# A helical minibinder on a DnaJ domain-containing protein

## The surface and the starting design

The surface covered by this binder is mostly helical, with greasy and aromatic side chains set among arginines and a few acidic or polar groups. It belongs to a DnaJ domain-containing protein from Thermosynechococcus, and DnaJ domains are best known for working with Hsp70 chaperones. Every structure and every change in binding described here was computed with a prediction model; nothing was measured in the laboratory.

Target sequence: MTEHRLIESYRRLGLSIGASLEEIKTAYRQLARQYHPDINPEVHQDQFVAVHEAYRYLLEHWQDTDNGDVAKDTSTPAVSVTVKRNHGSPLTPEQEQLKRQARKQWQLFLAEERFPRAIALLENLERQLPADEEVFAWQAETYYQWAVKLIDQRKSSSARTYLKKALRLDPHNQRLWREINRQFARLEQRSL

Starting binder, a 63-residue minibinder: SVRRAVERAARSIYEILSALMGGSSEADLIRAVSEALADYIEENVSEEEKVLAYRIALELGLA

Here is the predicted structure of the unmutated complex.
Amino acid sequence: MTEHRLIESYRRLGLSIGASLEEIKTAYRQLARQYHPDINPEVHQDQFVAVHEAYRYLLEHWQDTDNGDVAKDTSTPAVSVTVKRNHGSPLTPEQEQLKRQARKQWQLFLAEERFPRAIALLENLERQLPADEEVFAWQAETYYQWAVKLIDQRKSSSARTYLKKALRLDPHNQRLWREINRQFARLEQRSL
Amino acid sequence: SVRRAVERAARSIYEILSALMGGSSEADLIRAVSEALADYIEENVSEEEKVLAYRIALELGLA
């Protein structure tokens, strides 16, 4: 019974059993767009319900299964947790809790390569915390990873923009500087 | 404008999901709306305006 519903849920999203979390989210995004009122207003209450229920079931049971290794392995990049010790003002307990929750959400967005959403989250956090240097470092890391993705996609102009932004946001991080210089060298090699 | 598009999409998604998820908690509904709005933004907003679109979604409590 539970196994049958799991199989049905994969099938409703057009997926093979054992699809990765990224594949599940991609399939849902595509199907949700098809059922958006601006695109298909007349078709789709029953289909949208079925698709949403399948997605919710897979997310809930995917995290509760023994098979979470791919998503968990990619969601904990070692570099992003080694943040320089900050020199900022003391935060209130409420600000510390906000920052902890935002960090967790930021790390999830980064692991899922949702870079514009991660930046918006961090900009909102920055407005709520007074000039916290760690939040600027998180923004720099996000722009760096976004740029690397764009280089892999051969989108060099956008990548250069984000590398420069990362340098401006965290100018004293020597490890990041070395990585960014490596990426600029890759970009120059391709332009030749 | 990006603001009008995001606000319209958010309202439409909220209306659809609130009708379909009548037995769910408000927190679960908001999470579902936020993810569907994120999908709309990724498919319909230019790369240059996506950060702005998510900023607007955050103002609405949906990011």
């Amino acid at each position: 019974m539970t196994e049958h519903r799991l199989i049905e849920s994969y099938r409703r999203l057009g997926l093979s059993i054992g699809a990765s979390l990224e594949e599940i989210k991609t399939a849902y995004r595509q199907l949700a767009r098809q059922y958006h009122p601006d695109i298909n207003p007349e078709v789709h209450q029953d289909q949208f319900v079925a698709v949403h229920e399948a997605y919710r079931y897979l997310l809930e049971h995917w995290q509760d299964t023994d098979n979470g290794d791919v998503a968990k392995d990619t969601s904990t990049p070692a570099v992003s947790v080694t943040v320089k010790r900050n020199h900022g003002s003391p935060l209130t307990p409420e600000q510390e809790q906000l920052k902890r929750q935002a960090r967790k959400q930021w790390q999830l967005f980064l692991a899922e390569e949702r870079f514009p959403r991660a930046i918006a989250l961090l900009e909102n956090l920055e407005r709520q915390l007074p000039a916290d240097e760690e939040v600027f470092a998180w923004q720099a890391e996000t722009y760096y990873q976004w740029a690397v993705k764009l280089i892999d996609q051969r989108k060099s102009s956008s990548a250069r923009t984000y590398l420069k932004k990362a340098l401006r946001l965290d100018p004293h991080n020597q490890r990041l500087w070395r990585e960014i210089n490596r990426q600029f060298a890759r970009l120059e090699q391709r332009s030749l | 404008s990006v603001r009008r598009a995001v606000e319209r999409a958010a309202r439409s998604i909220y209306e659809i999901l609130s009708a379909l998820m009548g037995g769910s908690s408000e927190a679960d509904l908001i999470r579902a709306v936020s993810e569907a709005l994120a999908d709309y933004i990724e498919e319909n907003v230019s790369e240059e305006e996506k950060v702005l679109a998510y900023r607007i979604a955050l103002e609405l409590g949906l990011a």

In the starting model, helix 3 of the binder lay along one patch of the target. Binder K50, V51 and Y54 met target P116, with V51 also reaching I119 and W146, and Y54 reaching R117. Binder R55 paired with target E123, and L58 rested on A120 and N124. From helix 2, binder E35 formed salt bridges with target R114 and R117, and E43 with R33. From helix 1, binder I16 and L20 touched target F48, and I16 also touched P37.

Each round below is compared with the working design, meaning the best design up to that point.

## Round 1: R8N, S12L and L20M

R8N, S12L and L20M together in the binder were expected to leave affinity for the target about the same, so the working design stayed as it was. All three positions are on helix 1. L20 lost its contact with target F48 on becoming methionine, R8 gave up a slight touch on D38, and position 12 faced no target residue before or after. The pose also shifted. The lost contacts apparently mattered little.

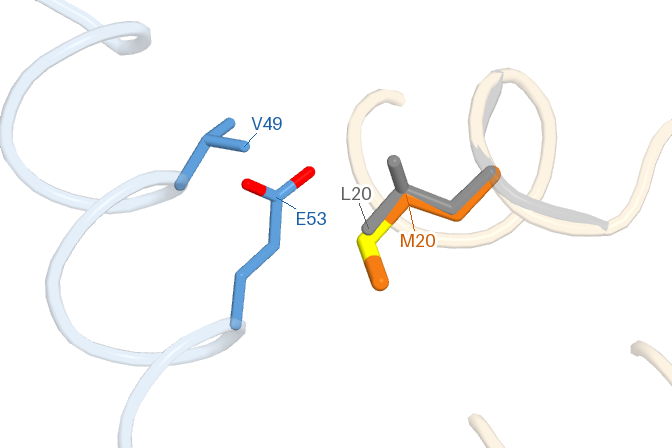
Close-up of L20M, with the old side chain in gray, the new one in orange and target residues V49 and E53 in blue. These views use one predicted model apiece and draw its polar contacts as dashes; the description keeps to bonds found in a majority of the models.

## Round 2: D39P

Under D39P, the predicted affinity of this binder moved far downward, and the swap was dropped. D39, on helix 2, had only grazed target R29, so the lost contact is a poor explanation. Proline cannot supply the backbone hydrogen bond that a helix normally uses, and damage to helix 2 is the likelier cause. The model gave no reliable placement for the variant.

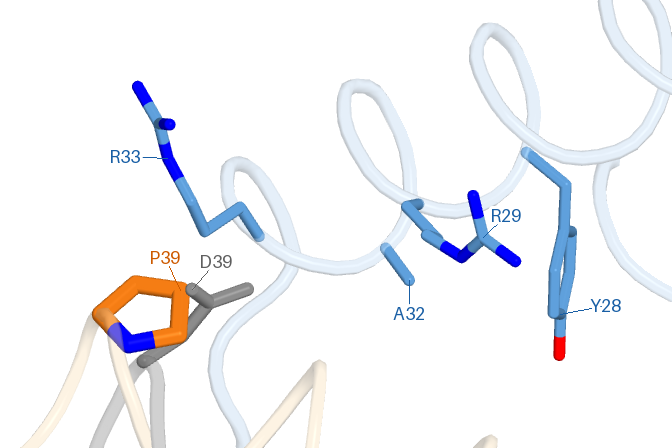
Close-up of D39P, with target residues Y28, R29, A32 and R33.

## Round 3: I16M, V51Y and A63V

Owing to I16M, V51Y and A63V, the modelled complex weakened greatly, and the working design was kept. Binder I16 had touched target P37 and F48; V51 had sat against P116, I119 and W146; A63, in the terminal loop, had brushed F109 and R117. With no trustworthy pose for the variant, the new contacts are unknown. Tyrosine's extra bulk at position 51 may have been hard to fit, but the three swaps cannot be separated.

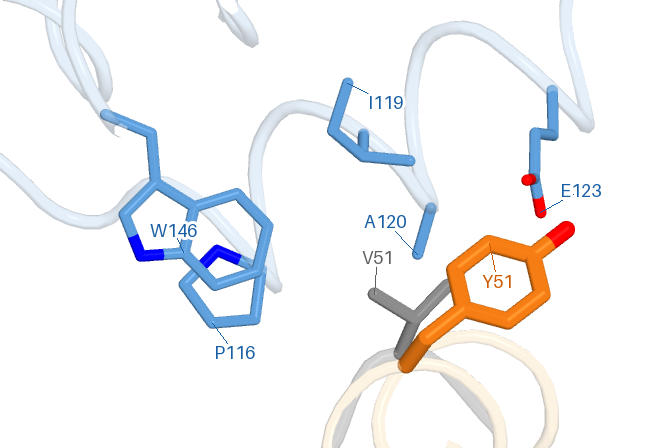
Close-up of V51Y, laid onto the earlier design's pose, with target residues P116, I119, A120, E123 and W146.

## Round 4: L20F

With L20F, the binder's predicted hold on the target was neither clearly tighter nor looser, and the working design did not change. Leucine had rested on target F48 from helix 1; phenylalanine, though larger and still greasy, held no steady contact. As with L20M, the loss of this contact carried no evident cost, which suggests that it contributed little.

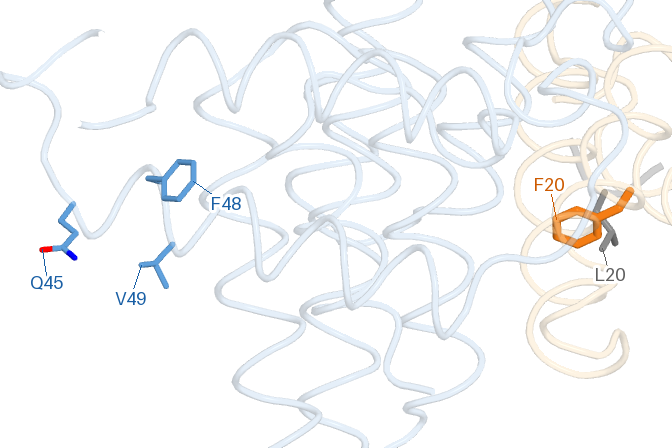
Close-up of L20F, with target residues Q45, F48 and V49.

## Round 5: R55L

R55L in the binder was expected to lower affinity for the target by a large margin, and it was not carried forward. R55, on helix 3, had formed a salt bridge with target E123, while lying near the like-charged R127. Leucine has no charge with which to pair with E123, and the loss of that bridge probably outweighed any relief from R127. The variant had no dependable pose.

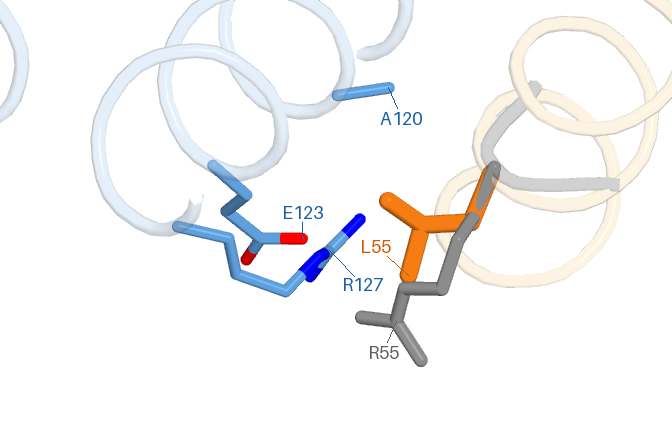
Close-up of R55L, laid onto the earlier design's pose, with target residues A120, E123 and R127.

## Round 6: L58F

Under L58F, the predicted affinity of this binder moved upward, and the variant became the working design. Leucine 58, near the end of helix 3, had touched target A120 and N124. Phenylalanine kept both and added L121, while the pose shifted. The larger aromatic side chain probably covered more of this mainly nonpolar spot.

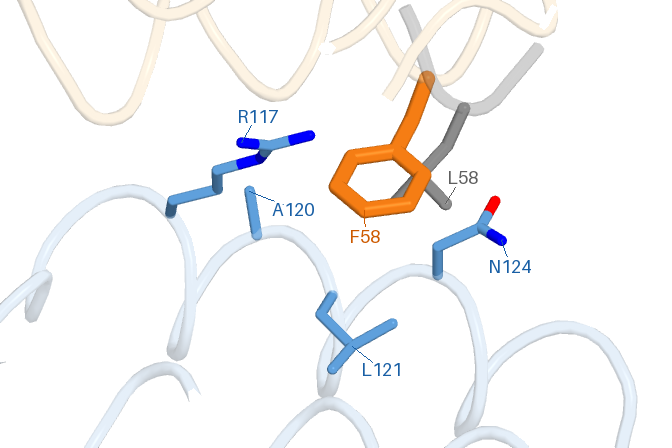
Close-up of L58F, with target residues R117, A120, L121 and N124.

## Round 7: A32T

Owing to A32T, the modelled complex neither strengthened nor weakened appreciably, so the design with F58 was retained. Position 32, on helix 2, had no steady target contact with either residue. The pose moved somewhat, but a small polar side chain away from the interface would be expected to matter little.

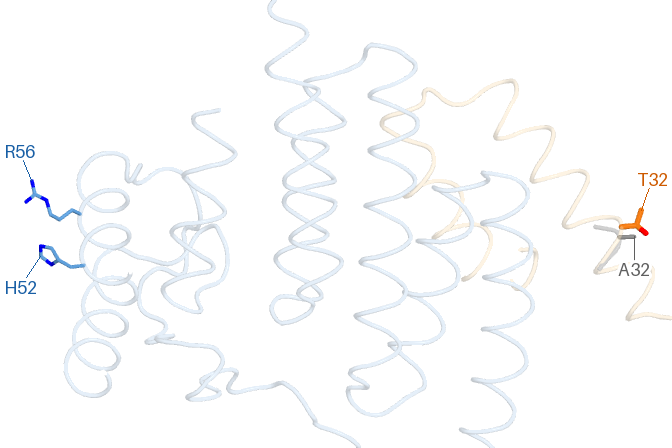
Close-up of A32T, with target residues H52 and R56.

## Round 8: A38S, E43L and A63L

With A38S, E43L and A63L, the binder's predicted hold on the target was far looser, and all three swaps were set aside. In the working design, A38 on helix 2 grazed target R114 and R117, E43 no longer had a steady partner, and the backbone of A63 hydrogen-bonded to R117. The variant's placement was too uncertain to show which contacts survived. Leucine's bulk at the loop position may have interfered there, but the blame cannot be assigned to any one swap.

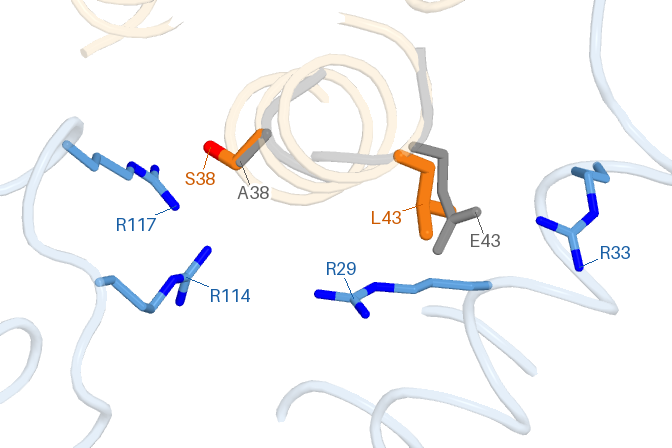
Close-up of E43L and A38S, laid onto the earlier design's pose, with target residues R29, R33, R114 and R117.

## Round 9: E35R

E35R in the binder was expected to lower affinity for the target greatly, and E35 was kept. This helix 2 glutamate had formed salt bridges with both target R114 and R117. Arginine in its place had no steady contact, and the pose shifted. The likely reason is charge: a positive side chain would be repelled where a negative one had been held.

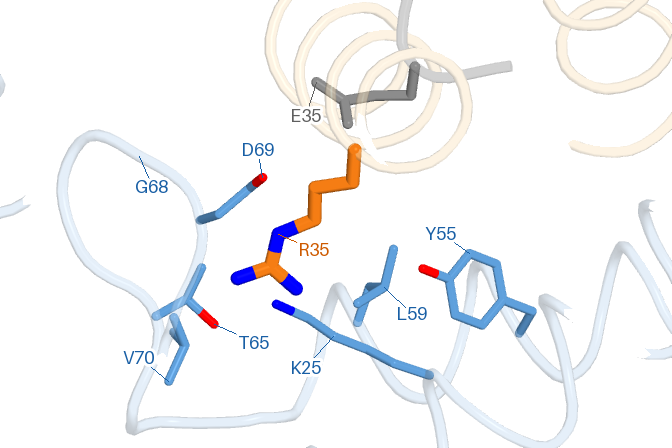
Close-up of E35R, with target residues K25, Y55, L59, T65, G68, D69 and V70.

## Round 10: Y54M

Under Y54M, the predicted affinity of this binder moved far downward, and the tyrosine stayed. On helix 3, methionine still touched target P116 and R117, just as Y54 had. The shifted pose even gained salt bridges from binder D39 and E42 to target R114. Contact lists alone therefore do not explain the drop; the loss of the aromatic ring beside a proline and an arginine may.

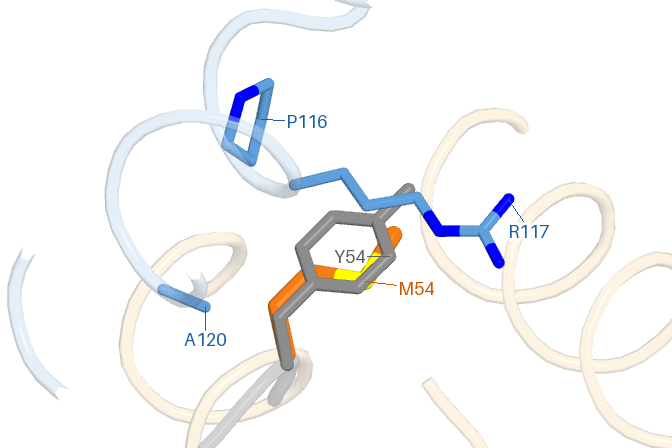
Close-up of Y54M, with the old binder laid onto the new pose and target residues P116, R117 and A120.

## Round 11: A38I

Owing to A38I, the modelled complex weakened greatly, and alanine remained in the working design. Isoleucine on helix 2 made fuller contact with target R117, but the pose shifted. Binder E35 lost its salt bridges to R114 and R117, and V51 lost W146, while E48 gained only a contact with K155. The added bulk probably displaced better interactions nearby.

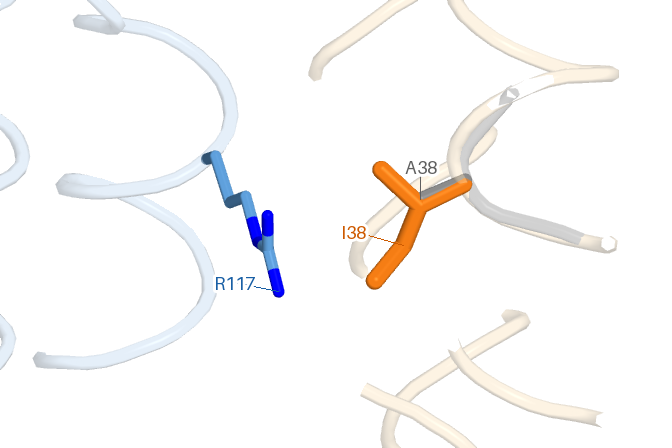
Close-up of A38I, with the old binder laid onto the new pose and target residue R117.

## Round 12: A32D, D39Q and E47Q

With A32D, D39Q and E47Q, the binder's predicted hold on the target was about as tight as before, and the working design stood. Position 32 still faced no target residue, D39 lost a slight touch on Y55, and position 47 on helix 3 grazed P116 and W146 both before and after. The pose shifted, but these swaps lay at the margins of the interface, which fits the small effect.

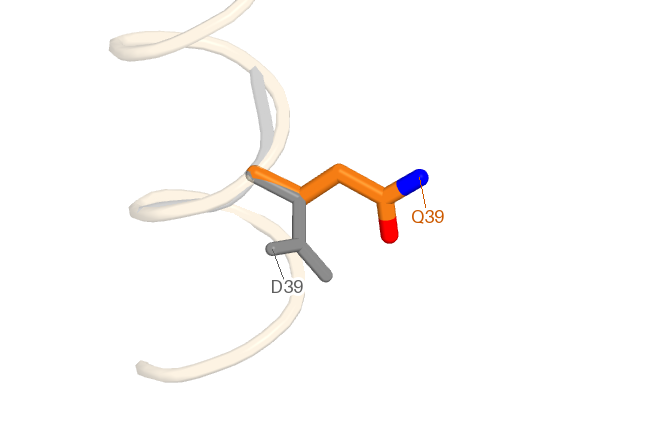
Close-up of D39Q, with the old binder laid onto the new pose and no target residue near enough to be drawn.

## Round 13: A63G

A63G in the binder was expected to raise affinity for the target, and it was carried forward. The swap lies in the terminal loop, where the backbone of residue 63 hydrogen-bonded to target R117 both before and after. The pose shifted, yet the listed contact was unchanged and does not explain the gain. Removing the methyl group may have eased the fit of the loop.

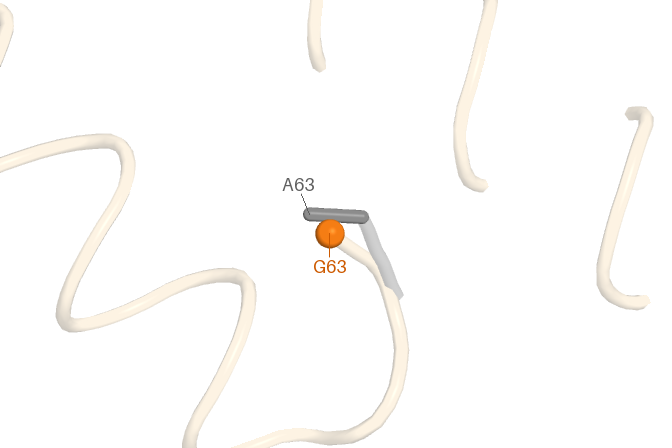
Close-up of A63G, with the old binder laid onto the new pose and no target residue near enough to be drawn.

## Round 14: I16M, L20K and A38S

Under I16M, L20K and A38S, the predicted affinity of this binder moved upward, and all three swaps entered the working design. By this stage neither position 16 nor position 20 held a steady target contact, and the new residues made none. At position 38, alanine's contact with target R117 gave way to a hydrogen bond from serine. That polar contact may have helped, but the pose also shifted and no swap was tested alone here.

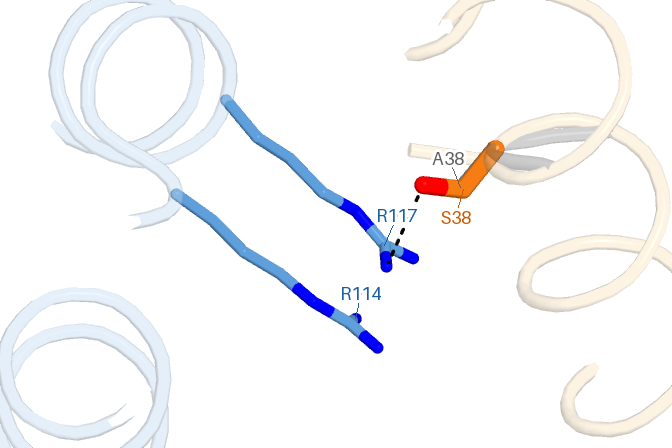
Close-up of A38S, with the old binder laid onto the new pose and target residues R114 and R117.

## Round 15: K50E

Owing to K50E, the modelled complex weakened, and lysine was retained. Both residues touched target P116 from helix 3. The shifted pose gained salt bridges from binder E42 to R114 and from E47 to K155, which would ordinarily look favorable. The contacts therefore leave the loss unexplained, though the swap did reverse the charge at this position.

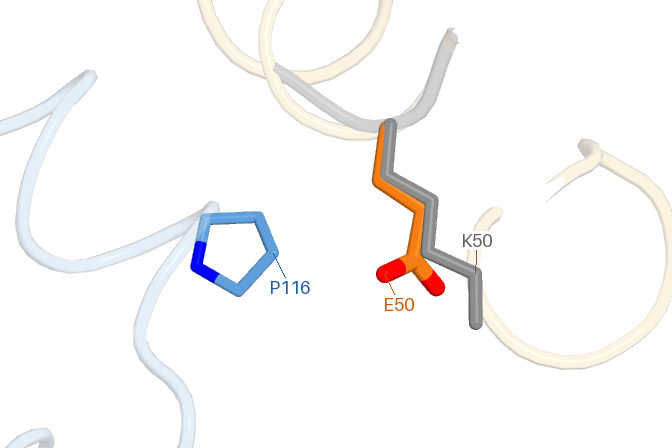
Close-up of K50E, with target residue P116.

## Round 16: S38Y, F58V and E59Y

With S38Y, F58V and E59Y, the binder's predicted hold on the target was far looser, and the working design was kept. S38 had hydrogen-bonded to target R117, F58 had covered A120, L121 and N124, and E59 had no steady partner. The model could not place the variant with confidence. Valine is smaller than phenylalanine and would probably cover less of the surface, but the combination hides each swap's share.

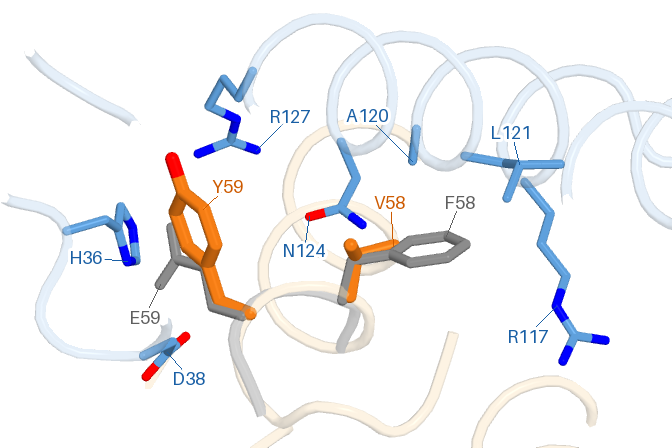
Close-up of F58V and E59Y, laid onto the earlier design's pose, with target residues H36, D38, R117, A120, L121, N124 and R127.

## Round 17: E59H

E59H in the binder was expected to leave affinity for the target nearly intact, so glutamate stayed. Position 59, on helix 3, went from no steady contact to a faint touch on target R127. So slight a contact would be expected to add little.

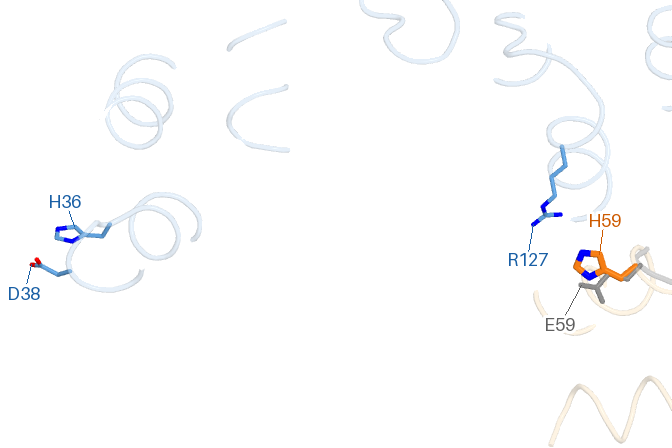
Close-up of E59H, with target residues H36, D38 and R127.

## Round 18: V51R

Under V51R, the predicted affinity of this binder moved downward, and valine was kept. V51 had rested on target P116 and W146. Arginine touched P116 and I119 and hydrogen-bonded to Y143, but lost W146 and came near the like-charged K165. Elsewhere, S38 gained a hydrogen bond to R114 while E35 lost its salt bridge there. A charged side chain probably suited this largely nonpolar spot less well.

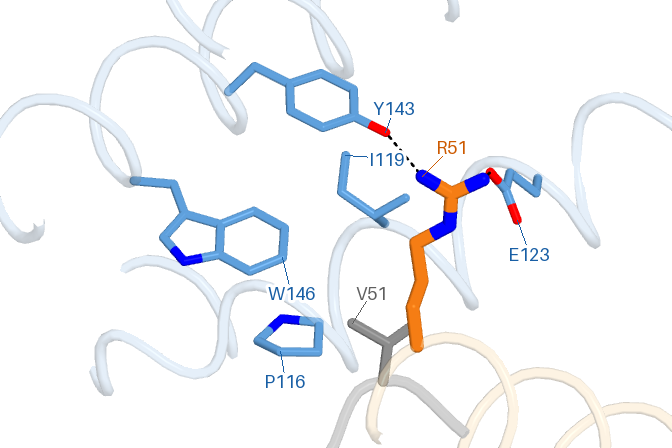
Close-up of V51R, with target residues P116, I119, E123, Y143 and W146.

## The final design

The best design overall was the one reached with I16M, L20K and A38S, which also carried L58F and A63G. It was predicted to bind far more strongly than the starting design.

Final binder: SVRRAVERAARSIYEMLSAKMGGSSEADLIRAVSEALSDYIEENVSEEEKVLAYRIAFELGLG

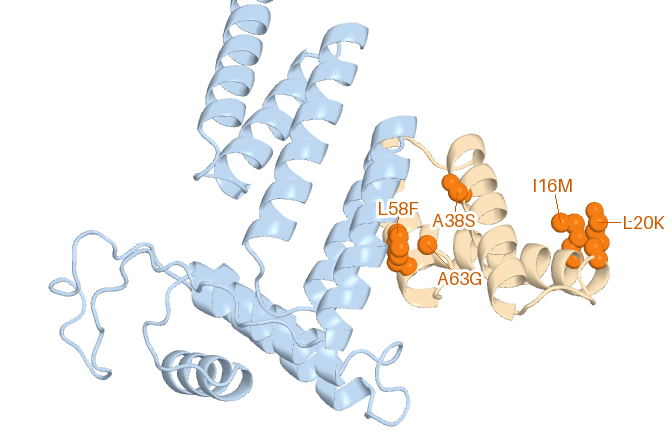
The whole final complex, with the target in pale blue, the binder in pale orange and the side chains that differ from the start as orange spheres.

## What this target wants from a binder

The predictions favor a binder whose third helix carries a nonpolar and aromatic face. Position 51 should be a modest greasy residue against target P116 and W146: arginine was predicted to be worse, and tyrosine appeared only in a failed combination. Position 54 should stay tyrosine, since methionine kept its contacts but not its predicted strength. Position 58 favors phenylalanine over leucine, covering A120, L121 and N124.

Charge has to match around this core. Binder E35 suits target R114 and R117, and R55 suits E123; replacing either was predicted to be very costly. Lysine is favored over glutamate at position 50, for reasons the contacts leave open.

Close to R117, small residues look safest. Isoleucine at position 38 was predicted to do great harm, while serine appeared in one losing and one winning combination, so its own value is unsettled. At position 63, glycine was favored over alanine, and the larger valine and leucine were seen only in losing combinations.

Positions 20, 32 and 59 tolerated at least some swaps with little predicted change, so they are poor places to seek large gains. Proline at position 39, within helix 2, is best avoided.